# Shaping a nanobody against an archaeal transcription elongation factor

The starting design was a 126-residue nanobody (VHH) directed at a transcription elongation factor from Thermoprotei, or possibly one domain of it.

Target sequence: MGSSSIRGARLGRRKKRRKVVKVVRRLPKIFQCPACGMVALTVSMDEVETETGPSKVAYIICNNPSCCLRAELYGLPMIFEPVDAYSKFVDLYNAGEVGVRFECASEGEERREGE

Starting nanobody: QVQLVESGGGLVQAGGSLRLSCAASGRTSSILLMGWFRQAQGKEREFVATIAWIDGRTYYTNSVKGRFTISRDDATNTVYLQMNSLKPEDTAIYYCAAAAKGIITNIESESRYNYWGQGTQVTVSS

Predicted structure:
């Protein structure tokens, strides 16, 4: 009885597993890449704790295998969401003020060197 | 408010190795990136490598990929640059730098780094 009780939840610590709840927190939105034009750019954000308080970093990746843009923005305000980071990235990209790299790992015939 | 002290420079034969160290002190809790730039005689200072303090990701300029490795020791607020397969064109003054303010939009741009060490000479002879 008691075990079946809800405290049985200890078993509890249940966690919802599958159902999706995987805390797909983020519902990441896919954005148009300013370099290649394809709707293939994802923005992942992470909140990291520093000794002066929390900060956000945005990792920007174009998933178009012919583009593979990569960039990062460190030191973002905590109120930033992925769409805010994307907007800022595009403004910086158009102004030539963000460092970007193009790092493709795959190629049909596996030629690795792309550059 | 953050002080950076490099060490480990010196003279080495081509093909040899050196390990640079940079110890940070002061208000180090604000550091987001810490890394290395170098300046050869008569040239502009250029990016070599940096490590993101809060997530450990590393970034390198192309000419040193595969030869140099940057690493950190959180306990001592120290960053290391292991330089292998050294070439004469690696001869330069190596500066430790830290980015601690603002939004860092280009990790290779020296203008985003707020604190600098005094530099340590690395000379690679043939």
């Amino acid at each position: 009885m008691g075990s079946s009780s809800i405290r049985g939840a200890r078993l509890g610590r249940r966690k919802k597993r599958r159902k999706v709840v995987k805390v797909v927190r983020r519902l990441p939105k896919i954005f148009q890449c300013p370099a290649c034009g394809m709707v293939a750019l994802t923005v992942s954000m992470d909140e990291v704790e520093t000794e002066t308080g929390p900060s956000k970093v945005a990792y920007i990746i174009c998933n178009n295998p012919s583009c593979c843009l990569r960039a990062e923005l460190y030191g973002l305000p905590m109120i930033f969401e992925p769409v805010d980071a994307y907007s800022k990235f595009v403004d910086l990209y158009n102004a030539g003020e963000v460092g970007v790299r193009f790092e493709c790992a795959s190629e049909g015939e596996e030629r690795r060197e792309g550059e | 408010q953050v002080q950076l002290v490099e060490s480990g420079g010196g003279l080495v034969q081509a093909g040899g190795s050196l390990r640079l160290s940079c110890a940070a002190s002061g208000r180090t809790s604000s550091i987001l990136l810490m890394g290395w730039f170098r300046q050869a005689q008569g040239k502009e200072r250029e990016f070599v490598a940096t490590i993101a303090w809060i997530d450990g990701r590393t970034y390198y300029t192309n000419s040193v990929k595969g030869r140099f490795t940057i690493s950190r020791d959180d306990a001592t607020n120290t960053v290391y640059l292991q330089m292998n397969s050294l070439k004469p064109e690696d001869t330069a003054i190596y500066y430790c730098a830290a980015a601690a303010k603002g939004i860092i939009t280009n990790i290779e741009s020296e203008s985003r780094y707020n604190y600098w060490g005094q530099g340590t000479q690395v000379t690679v002879s043939s």

Numbering runs sequentially along each chain, without an antibody scheme. The binder's CDR3 lay against the target strand containing Y74 and reached target L92 and the E97–G99 loop. CDR2 covered target V48, Y59, E72 and R101, while CDR1 touched target E51 and Y74. Every structure and binding effect here was computed and would need confirming by experiment.

## 1. Y59L

In CDR2, binder Y59 rested against target E72 and R101 and hydrogen-bonded to target Y74. Leucine here was predicted to be very harmful. No reliable pose emerged, so the cause was uncertain, though leucine could not have supplied that hydrogen bond.

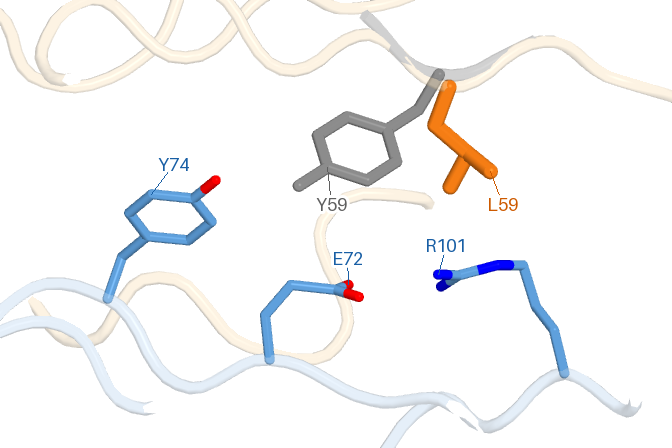
Y59L overlaid on the earlier pose near target E72, Y74 and R101, with the old side chain gray, the new one orange and target residues blue. Here and below, any dashes link polar atoms that lie close in one sampled model; the description keeps to bonds found in a majority of the models.

## 2. S29N and Y59K

Binder S29 in CDR1, which touched target E51, became asparagine, while binder Y59 became lysine. The pair scored far below the working design and could not be placed with confidence. Lysine may have been unwelcome beside target R101, but the two effects could not be separated.

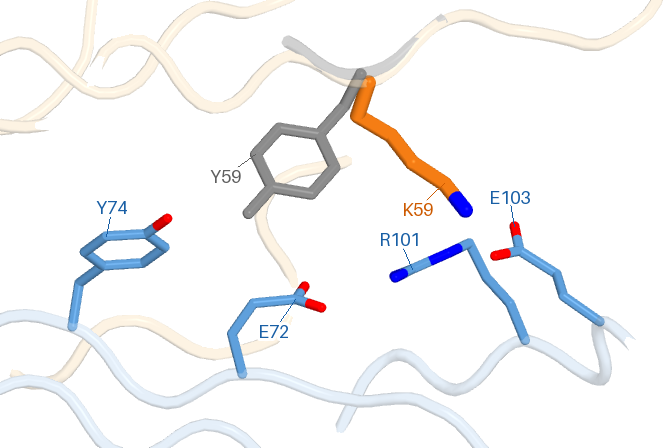
Y59K overlaid on the earlier pose near target E72, Y74, R101 and E103.

## 3. T105L

In CDR3, binder T105 nestled against target L73 and L92 and hydrogen-bonded to the backbones of target E97 and G99. Leucine was expected to reduce affinity sharply. The pose became uncertain, perhaps because a larger side chain without a hydroxyl fitted this partly polar niche poorly.

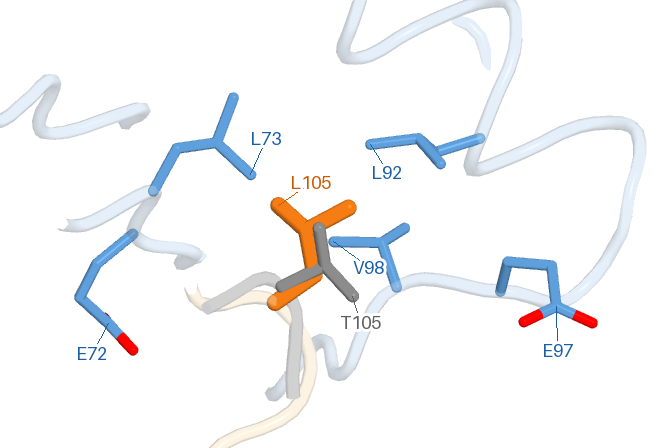
T105L overlaid on the earlier pose among target E72, L73, L92, E97 and V98.

## 4. K101E and R112F

Both changes lay in CDR3, where binder K101 had no lasting target contact and binder R112 only grazed target E97. Together they were predicted to be very helpful, and the variant became the working design. The pose shifted, but neither new residue held a stable contact, leaving the gain unexplained.

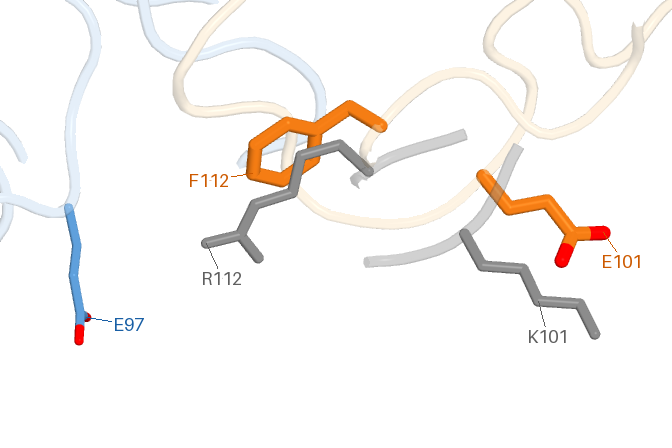
K101E and R112F, shown with target E97.

## 5. S29L and E108D

Binder S29 now hydrogen-bonded to target E51, and binder E108 in CDR3 leaned on target R101. With leucine and aspartate in their places, the variant scored below the working design. In a shifted pose, L29 touched E51 without the hydrogen bond, and the shorter D108 lost hold of R101. Either loss could have mattered.

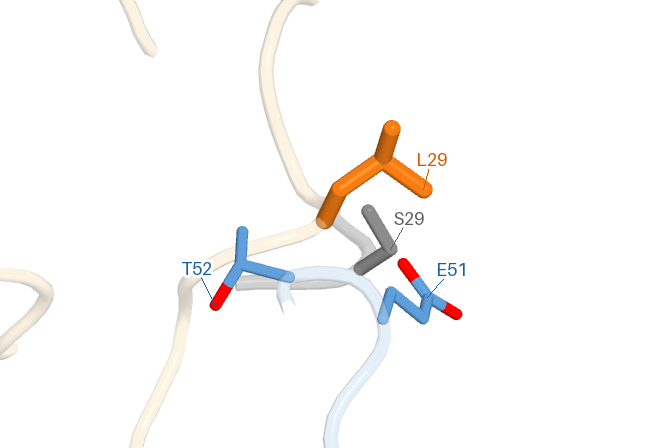
S29L beside target E51 and T52.

## 6. I107Y

Binder I107 in CDR3 lay against target Y74. Tyrosine was expected to reduce affinity. The pose moved, and the new ring left Y74 to contact and hydrogen-bond with target R101. Nonpolar contact with Y74 was apparently worth more than the new bond.

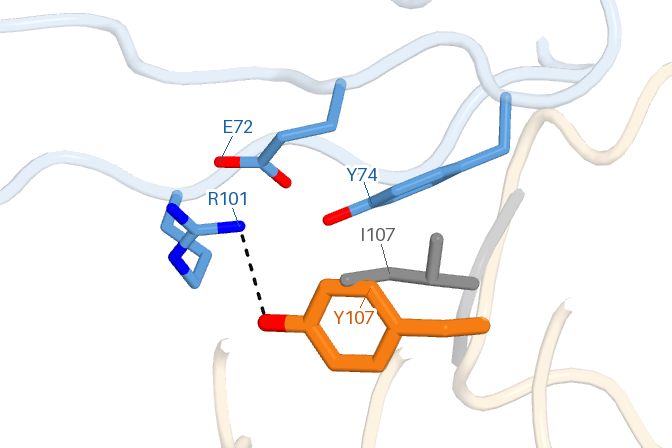
I107Y with target E72, Y74 and R101.

## 7. Y59S and T105V

Serine replaced binder Y59, which touched target E72 and bonded to Y74, and valine replaced binder T105 beside target L73 and L92. The prediction was a large loss of affinity. In the altered pose, S59 only brushed target R101. V105 kept its nonpolar contacts and backbone bond to target G99 and added V98, but lost the bond to E97. Each change removed a hydrogen bond, so either might have contributed.

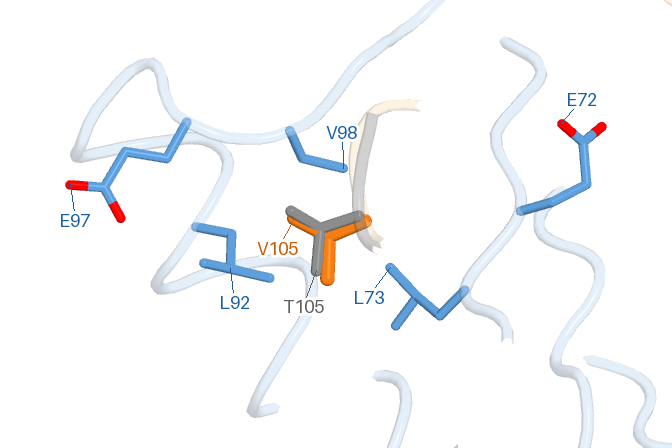
T105V among target E72, L73, L92, E97 and V98.

## 8. Y59G and I107V

Binder Y59 and I107, both in contact with target Y74, became glycine and valine. This variant scored far below the working design and had no dependable pose. Trimming two neighbors of Y74 at once may have left it poorly covered.

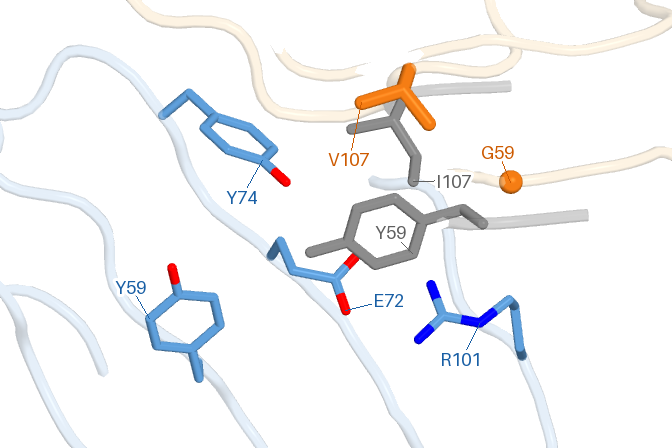
Y59G and I107V near target Y59, E72, Y74 and R101.

## 9. Y59F and G102N

Binder Y59 lost the hydroxyl that could bond to target Y74, and binder G102, a CDR3 residue skimming target Y74 and G75, gained a side chain. The combination was predicted to be very harmful. F59 met target E72 and R101 without a hydrogen bond, and N102 remained peripheral. As the pose shifted, binder I103 left target K88. The missing bond or reduced loop flexibility could have been responsible.

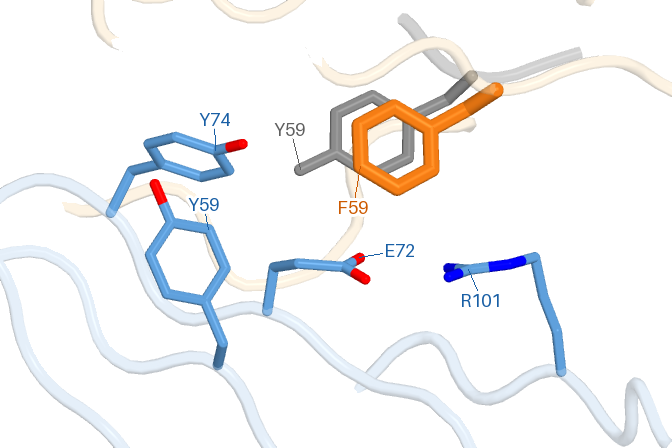
Y59F with target Y59, E72, Y74 and R101.

## 10. I54K

Binder I54 in CDR2 sat against target V48 and T50. Lysine was expected to enhance affinity and was carried forward. In the adjusted pose, K54 kept the V48 contact and gave up T50. Its hydrocarbon stem could still cover valine, while its charge probably suited a strand bearing target D46, E47 and E49.

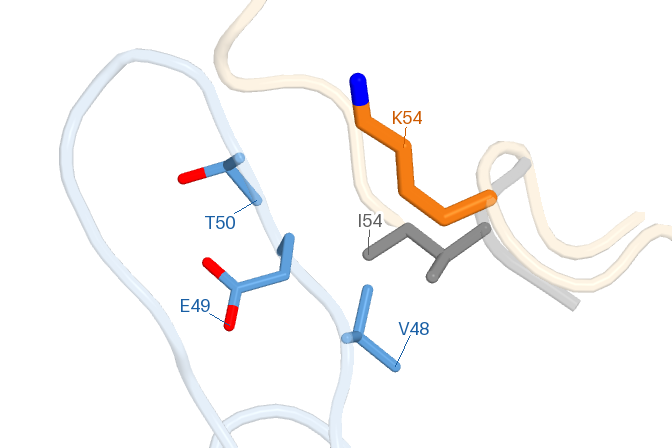
I54K beside target V48, E49 and T50.

## 11. Y59V

Binder Y59, still touching target E72 and bonded to Y74, became valine. The change was predicted to be harmless, scoring about level with the working design, and was not kept. The pose shifted, V59 met target R101, and binder E108 formed a salt bridge with that arginine. Binder A52 and I103 let go of target Y74 and K88, respectively. Gains seemingly balanced losses, so the tyrosine's hydrogen bond was dispensable in this setting.

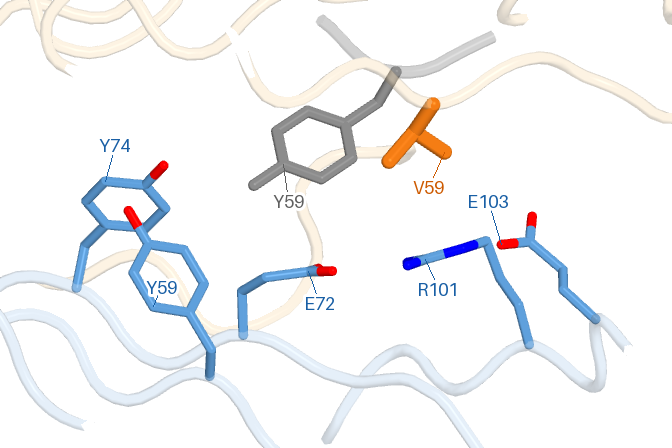
Y59V with target Y59, E72, Y74, R101 and E103.

## 12. S29N and I104R

Binder S29, bonded to target E51, became asparagine. Arginine replaced binder I104 in CDR3, which rested on target Y74 and paired with its backbone. A steep drop in affinity was predicted, with no trustworthy pose. A long, charged side chain may have disturbed the pairing, although S29N could also have been at fault.

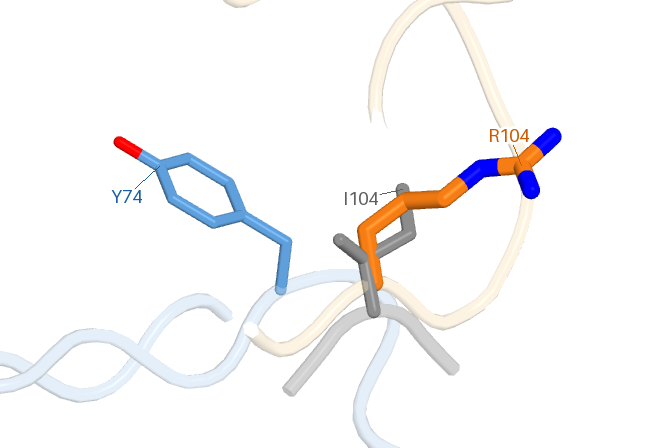
I104R beside target Y74.

## 13. G102A and T105S

Binder G102, at the edge of target Y74 and G75, gained a methyl group, while binder T105, against target L73 and L92, lost one. The result scored far below the working design. S105 held no stable contact, and A102 made only glancing ones. The shifted binder gained CDR1 contacts with target V48, T50 and E51 but lost CDR2 contacts with target V48, Y59 and Y74. A hydroxyl alone may not have anchored position 105, though alanine could also have distorted the loop.

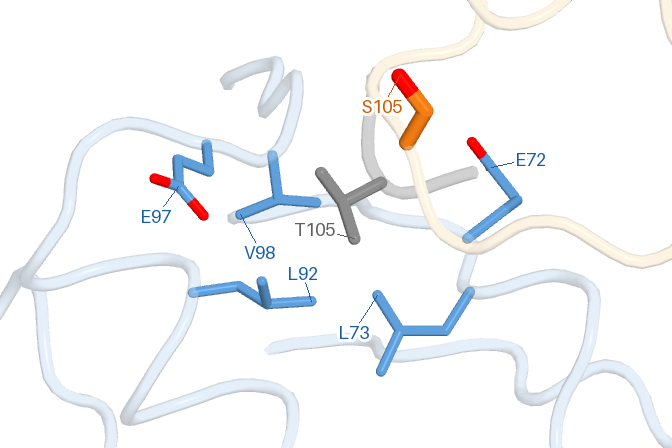
T105S among target E72, L73, L92, E97 and V98.

## 14. K54Y and N106M

Tyrosine replaced binder K54, against target V48, and methionine replaced binder N106 in CDR3, against target G99. The pair was expected to reduce affinity greatly. Y54 still touched V48, while M106 lay on target E97 and V98 instead of G99. Removing positive charge near the acidic strand was one plausible cost, and rearranging the loop contact was another.

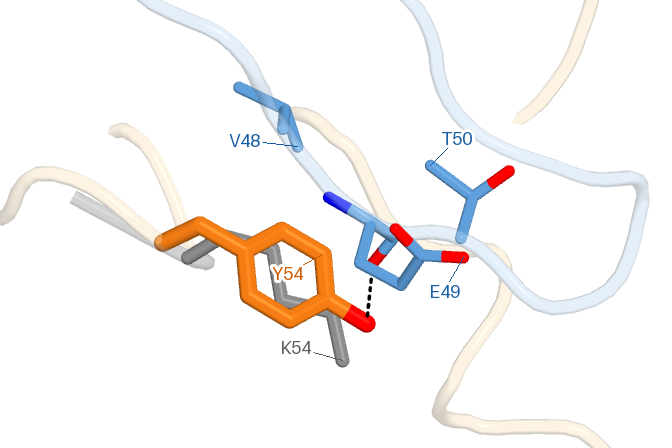
K54Y beside target V48, E49 and T50.

## 15. M34V and Y59V

Valine replaced both binder M34, a CDR1 residue with no regular target contact, and binder Y59, next to target E72 and Y74. This was predicted to be helpful and gave the new working design. V34 stayed off the target, and V59 met target R101. The pose shifted, bringing binder S30 onto target T50 and E51 and binder L32 onto target V48, while binder A52 and I103 lost their contacts with Y74 and K88. Since Y59V alone had been neutral, M34V probably helped indirectly, perhaps by repositioning CDR1 in combination with it.

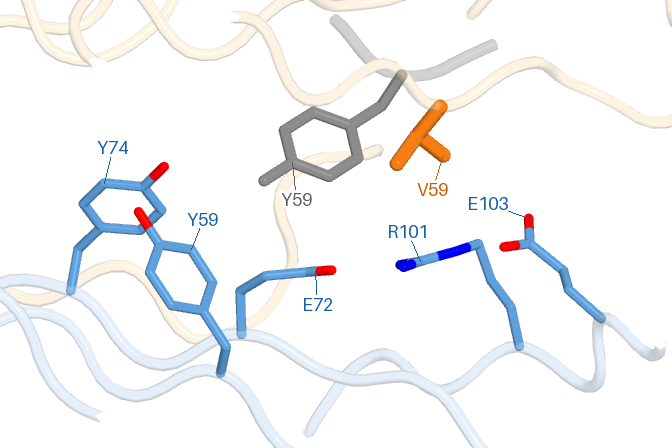
Y59V near target Y59, E72, Y74, R101 and E103.

## 16. T105E and E108L

Binder T105, now touching target V98 as well as L73 and L92, became glutamate, and binder E108, against target R101, became leucine. The variant scored below the working design. E105 formed a salt bridge with target K88, but lost both backbone-directed hydrogen bonds and approached the like-charged target E97. L108 touched target G99 and R101. In CDR1, binder R27 gained a salt bridge with target E51, while contacts with T50 disappeared. The new charge pairs apparently did not repay the losses.

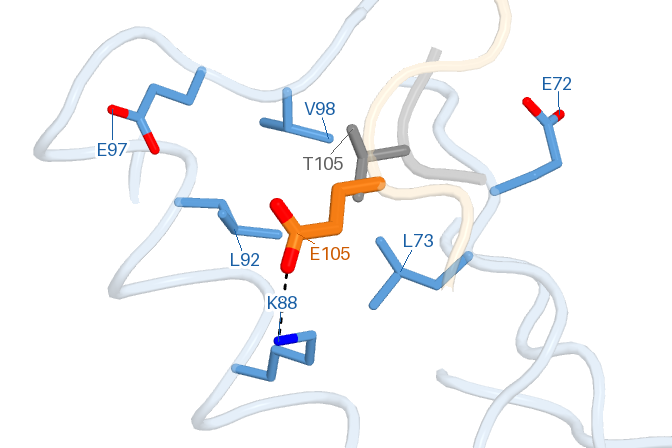
T105E among target E72, L73, K88, L92, E97 and V98.

## What this target wants from a binder

The best design came from step 15 and carried M34V, I54K, Y59V, K101E and R112F. It scored far above the start, with a confidently predicted interface.

Final nanobody: QVQLVESGGGLVQAGGSLRLSCAASGRTSSILLVGWFRQAQGKEREFVATIAWKDGRTVYTNSVKGRFTISRDDATNTVYLQMNSLKPEDTAIYYCAAAAEGIITNIESESFYNYWGQGTQVTVSS

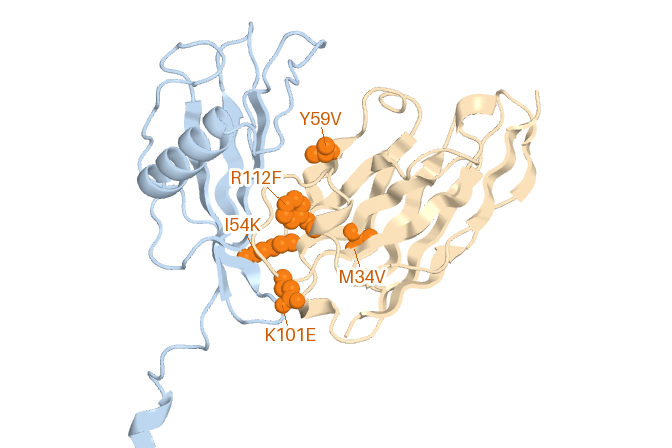
The final complex, with the target pale blue, the binder pale orange and side chains that differ from the start as orange spheres.

The predictions favored a CDR3 anchored along target L73 and Y74. Binder I104 paired with the Y74 backbone, and binder L32, L33, I104 and I107 gave its ring aliphatic cover. Threonine suited binder position 105, being compact enough for target L73, L92 and V98 yet able to bond to the E97 backbone. Every variant replacing it scored lower, although only leucine was tested alone.

In CDR2, the predictions favored lysine at binder position 54, which in the final model formed a salt bridge with target D46 and bonded to the E47 backbone. Binder D55 and R57 held target Y59. Binder position 59 accepted tyrosine or valine, and V59 joined binder E108 against target R101. Binder V34, E101 and F112 belonged to favorable pairs of changes without any direct contact explaining their value.

The clearest things to avoid, according to the predictions, were leucine at binder positions 59 and 105 and tyrosine at 107. Changes at binder positions 29, 102, 104, 106 and 108 were also disfavored, with less certainty because each came with a second change.